Biochemist: The target is the Toprim domain of Streptomyces coelicolor DNA topoisomerase 1: RRLVIVESPAKAKTIKGYLGPGYVVEASVGHIRDLPSGAAEVPEKYTGEVRRLGVDVEHDFQPIYVVNADKKSQVKKLKDLLKESDELFLATDEDREGEAIAWHLQEVLKPKIPVKRMVFHEIT

The starting design is a 64-residue minibinder: DEIEEYKLDDDYVIIVRGDKEALKIFRRLIKAFEKYRLSDKVLLKILEYLENKGIFKFKVRRIQ

Co-folded model of the target and the binder:
Amino acid sequence: RRLVIVESPAKAKTIKGYLGPGYVVEASVGHIRDLPSGAAEVPEKYTGEVRRLGVDVEHDFQPIYVVNADKKSQVKKLKDLLKESDELFLATDEDREGEAIAWHLQEVLKPKIPVKRMVFHEIT
Amino acid sequence: DEIEEYKLDDDYVIIVRGDKEALKIFRRLIKAFEKYRLSDKVLLKILEYLENKGIFKFKVRRIQ
């Protein structure tokens, strides 16, 4: 079984039509991680301006990325699908935003199966 | 002071002025910007923060 992750539900519907059986297509629904939106999302060990910037300027600008609260159920769904999959395809756009989404997905899902980029130039 | 440039994209360059240690900090920031996929907005916030602390001066200039 092959899992394909795309940016949006609309794109997932279109790509399902192209790929056919043997593929499970699921949307990430935008960015699954972001910098904290407020102090409550910042881990307690971070203090001062790090809490406001979301980046640890004293430790090589390491970002405090958090999984967006409204994406936690989607992340669990993707992890569950990944466990049943033999290959993972990241079908995000070839622009900087799409590459960042693909990077965040890999950092959060930590797949142990082969991961490949899949590119669709026109999906209409 | 020394000057260092970083091409942000086809349209913009970041120009930093500071001493040798300040430019080391700038290079570490750029490395993190690329490694961690930080947005342009976040990069500019960090640059403003460092400028306000007196680490260096920076400017964003249009190339085209």
């Amino acid at each position: 079984r092959r899992l394909v992750i795309v940016e949006s539900p609309a794109k997932a519907k279109t790509i399902k039509g192209y790929l056919g059986p043997g593929y499970v297509v699921e949307a990430s629904v935008g960015h699954i991680r972001d910098l904290p939106s407020g102090a409550a999302e910042v881990p307690e060990k971070y203090t001062g301006e790090v809490r406001r910037l979301g980046v640890d300027v004293e430790h090589d600008f390491q970002p405090i990325y958090v999984v967006n609260a409204d994406k936690k159920s989607q992340v669990k769904k993707l992890k569950d699908l990944l466990k049943e999959s033999d290959e993972l395809f990241l079908a995000t756009d070839e622009d900087r935003e799409g590459e960042a989404i693909a990077w965040h997905l890999q950092e959060v899902l930590k797949p142990k199966i082969p991961v490949k980029r899949m590119v669709f130039h026109e999906i209409t | 002071d020394e000057i260092e440039e970083y091409k942000l994209d086809d349209d913009y360059v970041i120009i930093v002025r500071g001493d040798k240690e300040a430019l080391k900090i700038f290079r570490r920031l750029i490395k993190a910007f690329e490694k961690y996929r930080l947005s342009d907005k976040v990069l500019l916030k960090i640059l403003e923060y460092l400028e306000n602390k007196g680490i260096f001066k920076f400017k964003v200039r249009r190339i085209q």

Where do they meet?

Structural biologist: The binder's two helices gather around the target's Phe61, and the loop between them lies against the target's Pro63, Tyr65 and Trp103. All structures here are modelled, so every effect on binding is a prediction, not a measurement. Mutations are always in the binder, and the partners they touch belong to the target.

Biochemist: How is the bound state affected by serine in place of both Arg28 and Tyr36, tryptophan in place of Asp40 and tyrosine in place of Ile46?

Structural biologist: Arg28 and Asp40 form salt bridges with Asp60 and Arg96, Tyr36 rests on Gln62, Pro63 and Trp103, and Ile46 on Val55 and Phe61. The complex is predicted to be greatly destabilised. No reliable pose emerges, but removing both charges and an aromatic ring could be costly.

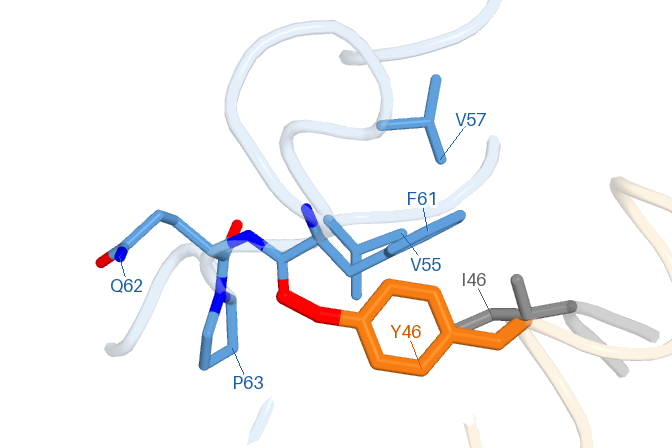
Tyrosine (orange) in place of Ile46 (gray), near target Val55 and Phe61 (blue). Here and below, any dashes link polar atoms that lie close in one sampled model; the text follows the consensus of the predictions, so the two can differ.

Biochemist: Is binding enhanced by glutamate in place of Phe33 and leucine in place of both Tyr36 and Arg37?

Structural biologist: Phe33 grazes Arg96, while Tyr36 and Arg37 touch Trp103 and make backbone hydrogen bonds with Tyr65. Predicted binding is greatly diminished. The binder's placement is uncertain; perhaps leucines cover Trp103 poorly.

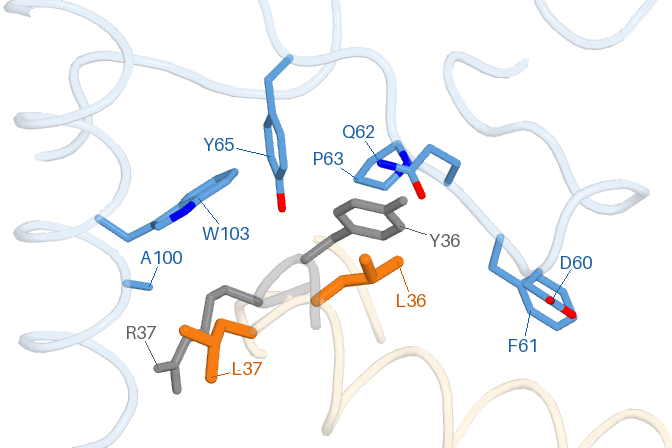
Leucine in place of Tyr36 and Arg37, near target Tyr65 and Trp103.

Biochemist: Better or worse with methionine in place of both Leu29 and Ile46, and lysine in place of Leu38?

Structural biologist: Leu29 and Ile46 contact Phe61, and Leu38 contacts Pro63. Modelled binding is far worse, with no trustworthy pose. A charge may be unwelcome on this nonpolar patch.

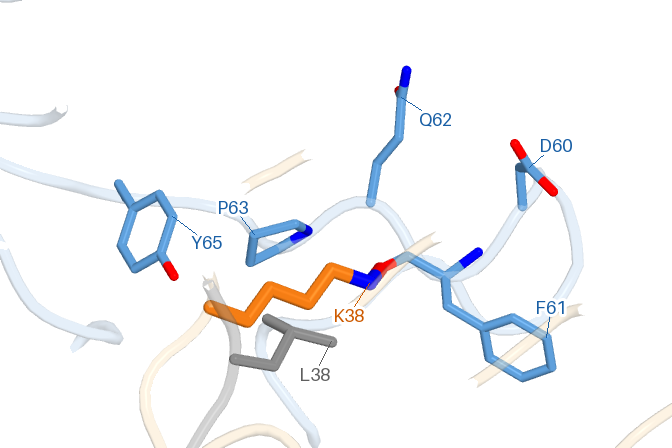
Lysine in place of Leu38, near target Phe61 and Pro63.

Biochemist: Is weaker binding predicted with isoleucine in place of Asp11, tyrosine in place of Phe33, phenylalanine in place of Arg37 and proline in place of Ser39?

Structural biologist: Arg37 covers Ala100 and Trp103, Phe33 grazes Arg96, and the others lack steady partners. No, better binding is expected, and this becomes the running best. Phe37 additionally reaches Arg96 and Glu99, and Pro39 meets Leu35. Tyr33 and Leu38 make backbone hydrogen bonds with Arg96, which loses its bridge to the binder's Asp40. A ring may suit Arg96's surroundings better than another positive charge, though no mutation is isolated.

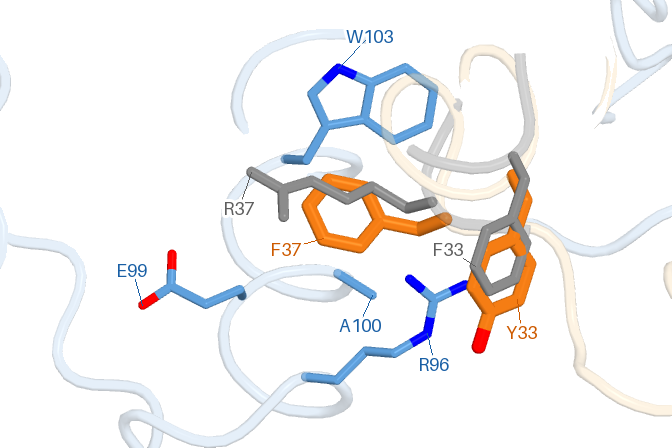
Phenylalanine in place of Arg37 and tyrosine in place of Phe33, near target Arg96 and Trp103.

Biochemist: Where does a variant stand with methionine in place of Tyr36, isoleucine in place of Phe37, tyrosine in place of Leu38 and glutamate in place of Tyr49?

Structural biologist: The first three cover the patch around Pro63 and Trp103; Tyr49 lies on the target's Glu49, Leu53 and Val57. It is predicted far behind, without a dependable pose. Lost aromatic packing and repulsion from the target's Glu49 are plausible causes.

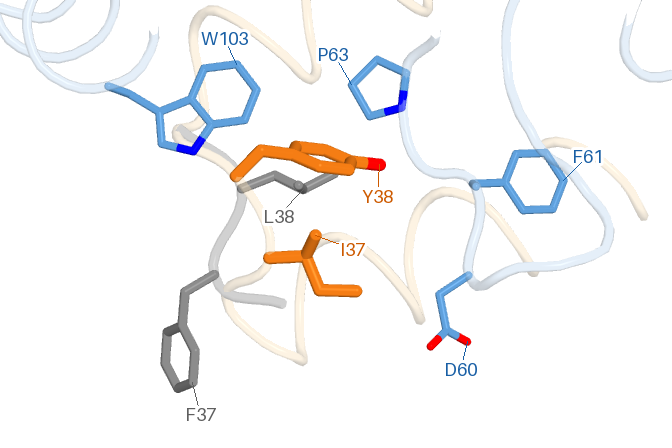
Isoleucine in place of Phe37 and tyrosine in place of Leu38, with target Pro63 and Trp103, the old binder overlaid on the new pose.

Biochemist: Gain, loss or no change from leucine in place of Glu2, arginine in place of Lys41 and leucine in place of Ile46?

Structural biologist: Only Ile46 has steady partners: Leu53, Val55 and Phe61. A predicted gain, so all three are carried forward. Leu46 rests on Val55, and Arg41 forms a salt bridge with Asp34, which may contribute.

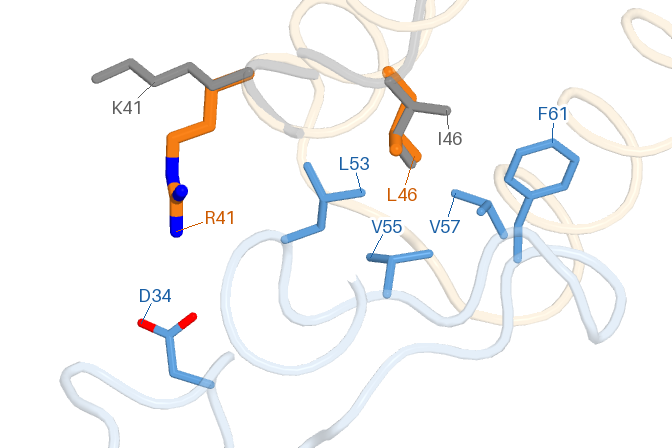
Leucine in place of Ile46 and arginine in place of Lys41, near target Val55 and Asp34.

Biochemist: What happens to the bound state with asparagine in place of Asp9, glutamate in place of Asp10 and threonine in place of Ile25?

Structural biologist: The aspartates have no regular partners, and Ile25 brushes Phe61. Computed stability is essentially unaltered, so the running best stays. Thr25 still brushes Phe61, and the binder's Leu46 picks up Leu53. The mutated positions seem peripheral.

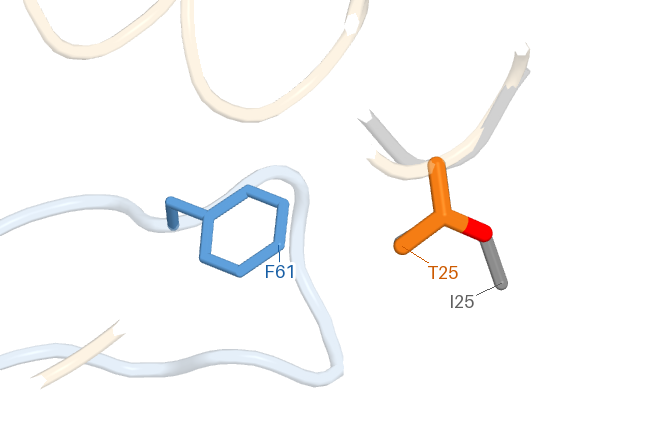
Threonine in place of Ile25, near target Phe61.

Biochemist: Is binding enhanced by lysine in place of Arg17, isoleucine in place of Leu23 and threonine in place of Lys45?

Structural biologist: Only Lys45 has a steady partner, Leu53. Predicted binding is about the same, and nothing is kept. Thr45 hardly reaches Leu53, suggesting that contact is dispensable.

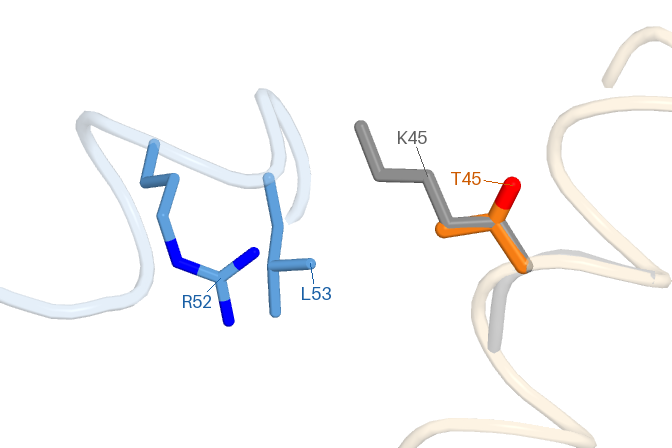
Threonine in place of Lys45, near target Arg52 and Leu53.

Biochemist: Suppose I order phenylalanine in place of Tyr33, histidine in place of Tyr36 and glycine in place of Phe37. Better or worse?

Structural biologist: Tyr33 holds Arg96, and the other two rings share Trp103. The prediction is far worse. No convincing pose appears; glycine probably sacrifices packing and loosens the loop.

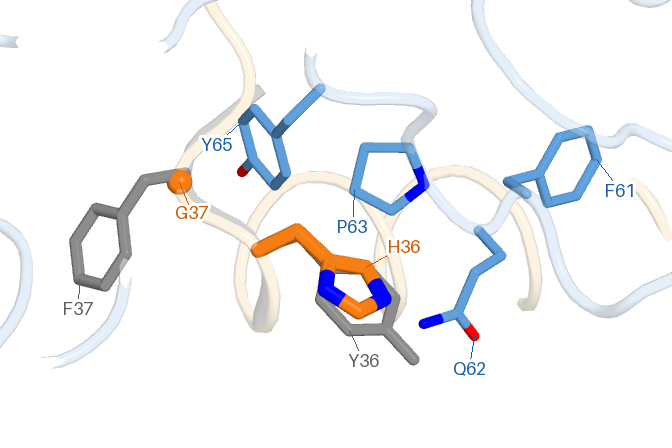
Histidine in place of Tyr36 and glycine in place of Phe37, with target Pro63 and Tyr65, the old binder overlaid on the new pose.

Biochemist: Is weaker binding expected with histidine in place of Phe37, phenylalanine in place of Leu38 and isoleucine in place of Leu46?

Structural biologist: Phe37 spans Arg96, Glu99, Ala100 and Trp103; Leu38 touches Pro63, and Leu46 Val55. Yes, far weaker binding is predicted. Phe38 and Ile46 both reach Phe61, and the binder's Asp40 regains its bridge, but His37, Phe38 and Tyr33 let go of Arg96. Extra packing elsewhere apparently cannot compensate.

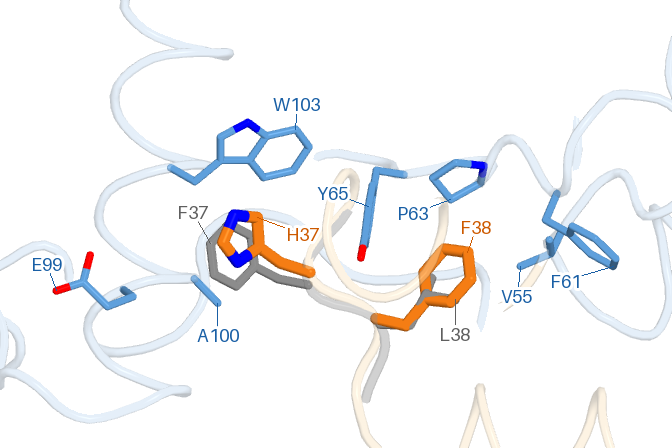
Histidine in place of Phe37 and phenylalanine in place of Leu38, near target Phe61 and Trp103.

Biochemist: Where do we stand with glutamate in place of both Asp10 and Arg61, lysine in place of Arg17 and threonine in place of Lys45?

Structural biologist: Their only steady contact is Lys45's with Leu53. Level with the running best in the predictions, and not adopted. Thr45 just skims Leu53, and the others stay off the interface, which probably explains it.

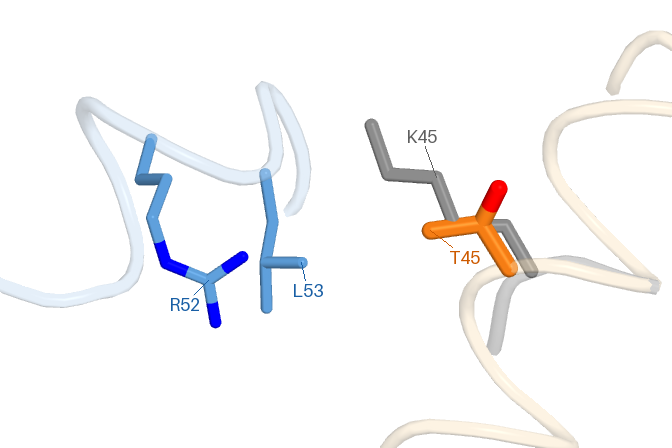
Threonine in place of Lys45, beside target Arg52 and Leu53.

Biochemist: Gain, loss or no change from histidine in place of both Tyr36 and Phe37, and serine in place of Pro39?

Structural biologist: Both rings lean on Trp103, and Pro39 here grazes Tyr65. A predicted loss. The backbone bonds to Tyr65 survive, but His36 loses Gln62 and Trp103, His37 loses Arg96 and Glu99, and Ser39 has no steady partner. Smaller, more polar rings seem to cover this surface poorly.

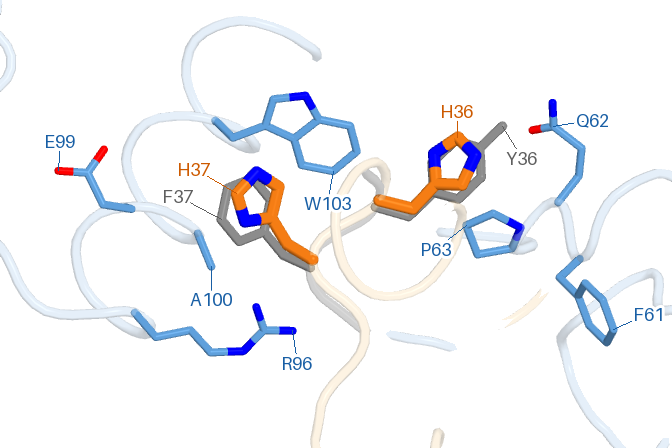
Histidine in place of Tyr36 and Phe37, near target Pro63, Arg96 and Trp103.

Biochemist: How does the bound state respond to tyrosine in place of Ala32, isoleucine in place of Leu38 and alanine in place of Tyr49?

Structural biologist: Ala32 meets Phe61, Leu38 meets Pro63, and Tyr49 covers Leu53 and Val57 and hydrogen-bonds to the target's Glu49. The modelled complex is strongly destabilised. Ile38 keeps its contacts and Tyr32 adds Asp60, but Ala49 gives up Leu53, Val57 and the hydrogen bond, while the binder's Val42 leaves Leu35. The second helix may have lost an anchor.

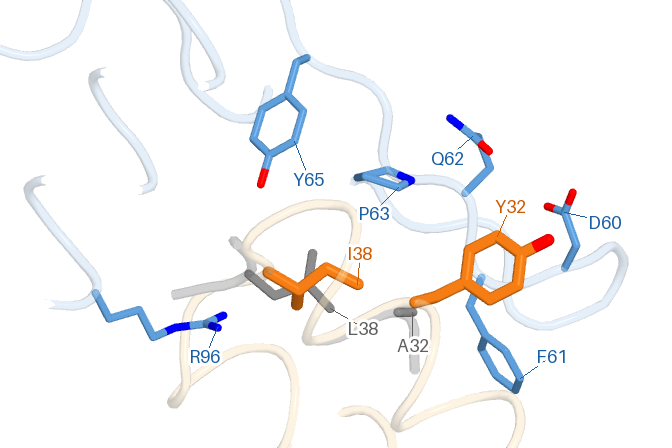
Isoleucine in place of Leu38 and tyrosine in place of Ala32, near target Phe61 and Pro63.

Biochemist: Is binding enhanced by phenylalanine in place of Tyr33, histidine in place of Phe37 and glutamine in place of Lys45?

Structural biologist: Both rings contact Arg96, and Lys45 contacts Leu53. No, predicted binding is diminished. Gln45 leaves Leu53, His37 leaves Arg96, and binder positions 33 and 38 lose their backbone bonds to it. Asp40's restored bridge again seems a poor substitute.

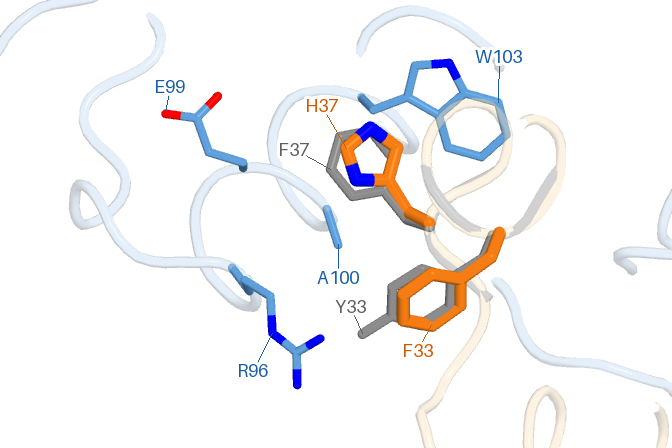
Histidine in place of Phe37 and phenylalanine in place of Tyr33, near target Arg96 and Trp103.

Biochemist: Better or worse with lysine in place of Ile25, asparagine in place of Ala32 and leucine in place of Phe37?

Structural biologist: Ile25 and Ala32 border Phe61, and Phe37 lies along the target's Arg96 helix. Far worse is the prediction, with the pose unresolved. Polar groups beside Phe61 and the missing ring could both hurt.

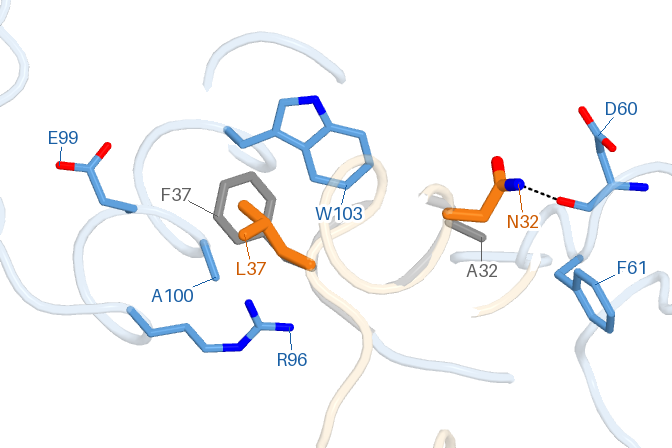
Leucine in place of Phe37 and asparagine in place of Ala32, near target Phe61 and Trp103.

Biochemist: Would weaker binding be predicted with arginine in place of Val13, threonine in place of Ile25, alanine in place of Val42 and tyrosine in place of Phe58?

Structural biologist: Val42 sits on Leu35, Ile25 brushes Phe61, and the others lack steady partners. No, comparable binding is expected, and the running best stays. Ala42 scarcely reaches Leu35, perhaps offset by the binder's Lys45 bonding to Arg52's backbone and Leu46 meeting Leu53.

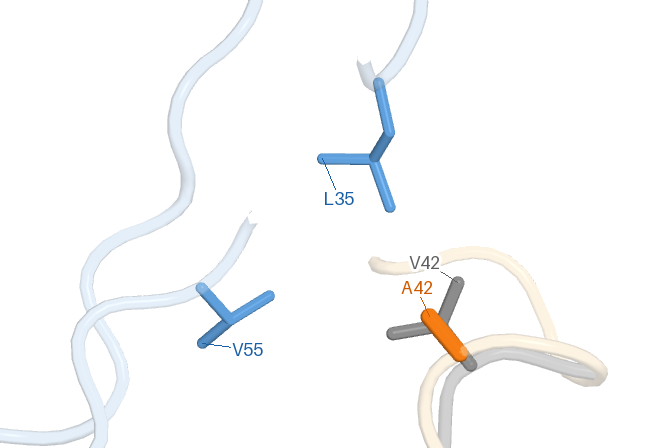
Alanine in place of Val42, near target Leu35 and Val55.

Biochemist: Where does a variant stand with alanine in place of Val42, threonine in place of Lys45 and serine in place of Glu48?

Structural biologist: Val42 touches Leu35, Lys45 touches Leu53, and Glu48 nothing steadily. It is predicted ahead and becomes the running best. Ala42 and Thr45 only skim those partners and Ser48 gains none, so the contacts don't explain the improvement.

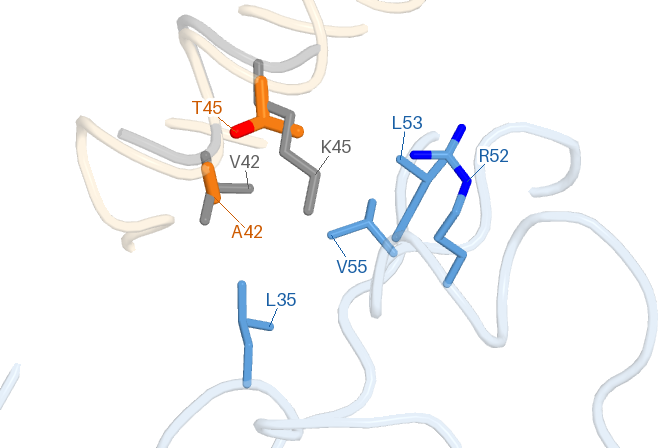
Alanine in place of Val42 and threonine in place of Lys45, near target Leu35 and Leu53.

Biochemist: Gain, loss or no change from leucine in place of Arg28, glutamate in place of Tyr33 and valine in place of Pro39?

Structural biologist: These rest on Phe61, Arg96 and Leu35, respectively. A large predicted loss. Leu28 keeps Phe61 and Glu33 forms a salt bridge with Arg96, but Val39 leaves Leu35, and the binder's Phe37 and Leu38 lose their backbone bonds. The loop may have shifted.

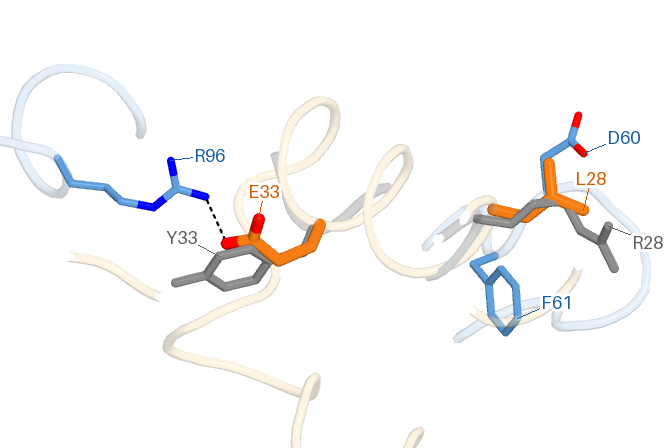
Glutamate in place of Tyr33 and leucine in place of Arg28, near target Arg96 and Phe61.

Biochemist: How would you characterise the bound state with phenylalanine in place of both Tyr33 and Leu38, and glycine in place of Phe37?

Structural biologist: All three engage Arg96, with Phe37 also on Trp103 and Leu38 on Pro63. The complex is computed to be greatly destabilised. No pose is credible, though disrupted loop packing is a likely cause.

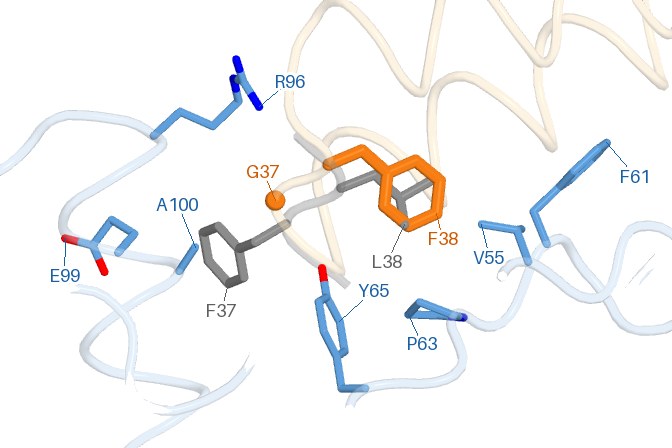
Phenylalanine in place of Leu38 and glycine in place of Phe37, near target Pro63 and Arg96.

Biochemist: Which design is best overall?

Structural biologist: The one that adds Ala42, Thr45 and Ser48 to the earlier Leu2, Ile11, Tyr33, Phe37, Pro39, Arg41 and Leu46. Its interface is confidently modelled, and it is predicted to bind far better than the start: DLIEEYKLDDIYVIIVRGDKEALKIFRRLIKAYEKYFLPDRALLTLLSYLENKGIFKFKVRRIQ

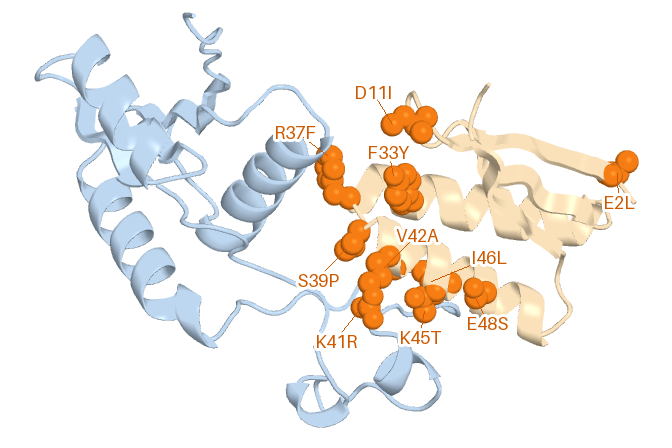
The final complex, target pale blue and binder pale orange, with side chains that differ from the start as orange spheres.

Biochemist: What does this target want from a binder?

Structural biologist: The predictions favor aromatic rings at binder positions 33, 36 and 37: tyrosine against Arg96, tyrosine across Pro63 and Trp103, and phenylalanine from Arg96 to Trp103. Leu38 and Pro39 complete a stretch that makes backbone hydrogen bonds with Tyr65 and Arg96. The predictions also favor largely nonpolar packing around the target's Phe61, from Arg28, Leu29, Ala32, Leu46 and Leu50, with Tyr49 covering Leu53 and Val57. Small side chains suffice at 42 and 45.

Because the mutations come in groups, individual roles are inferred. Still, the predictions argue against replacing Tyr36, Phe37, Leu38 or Tyr49, and against trading the loop's backbone bonds for a salt bridge to the target's Arg96.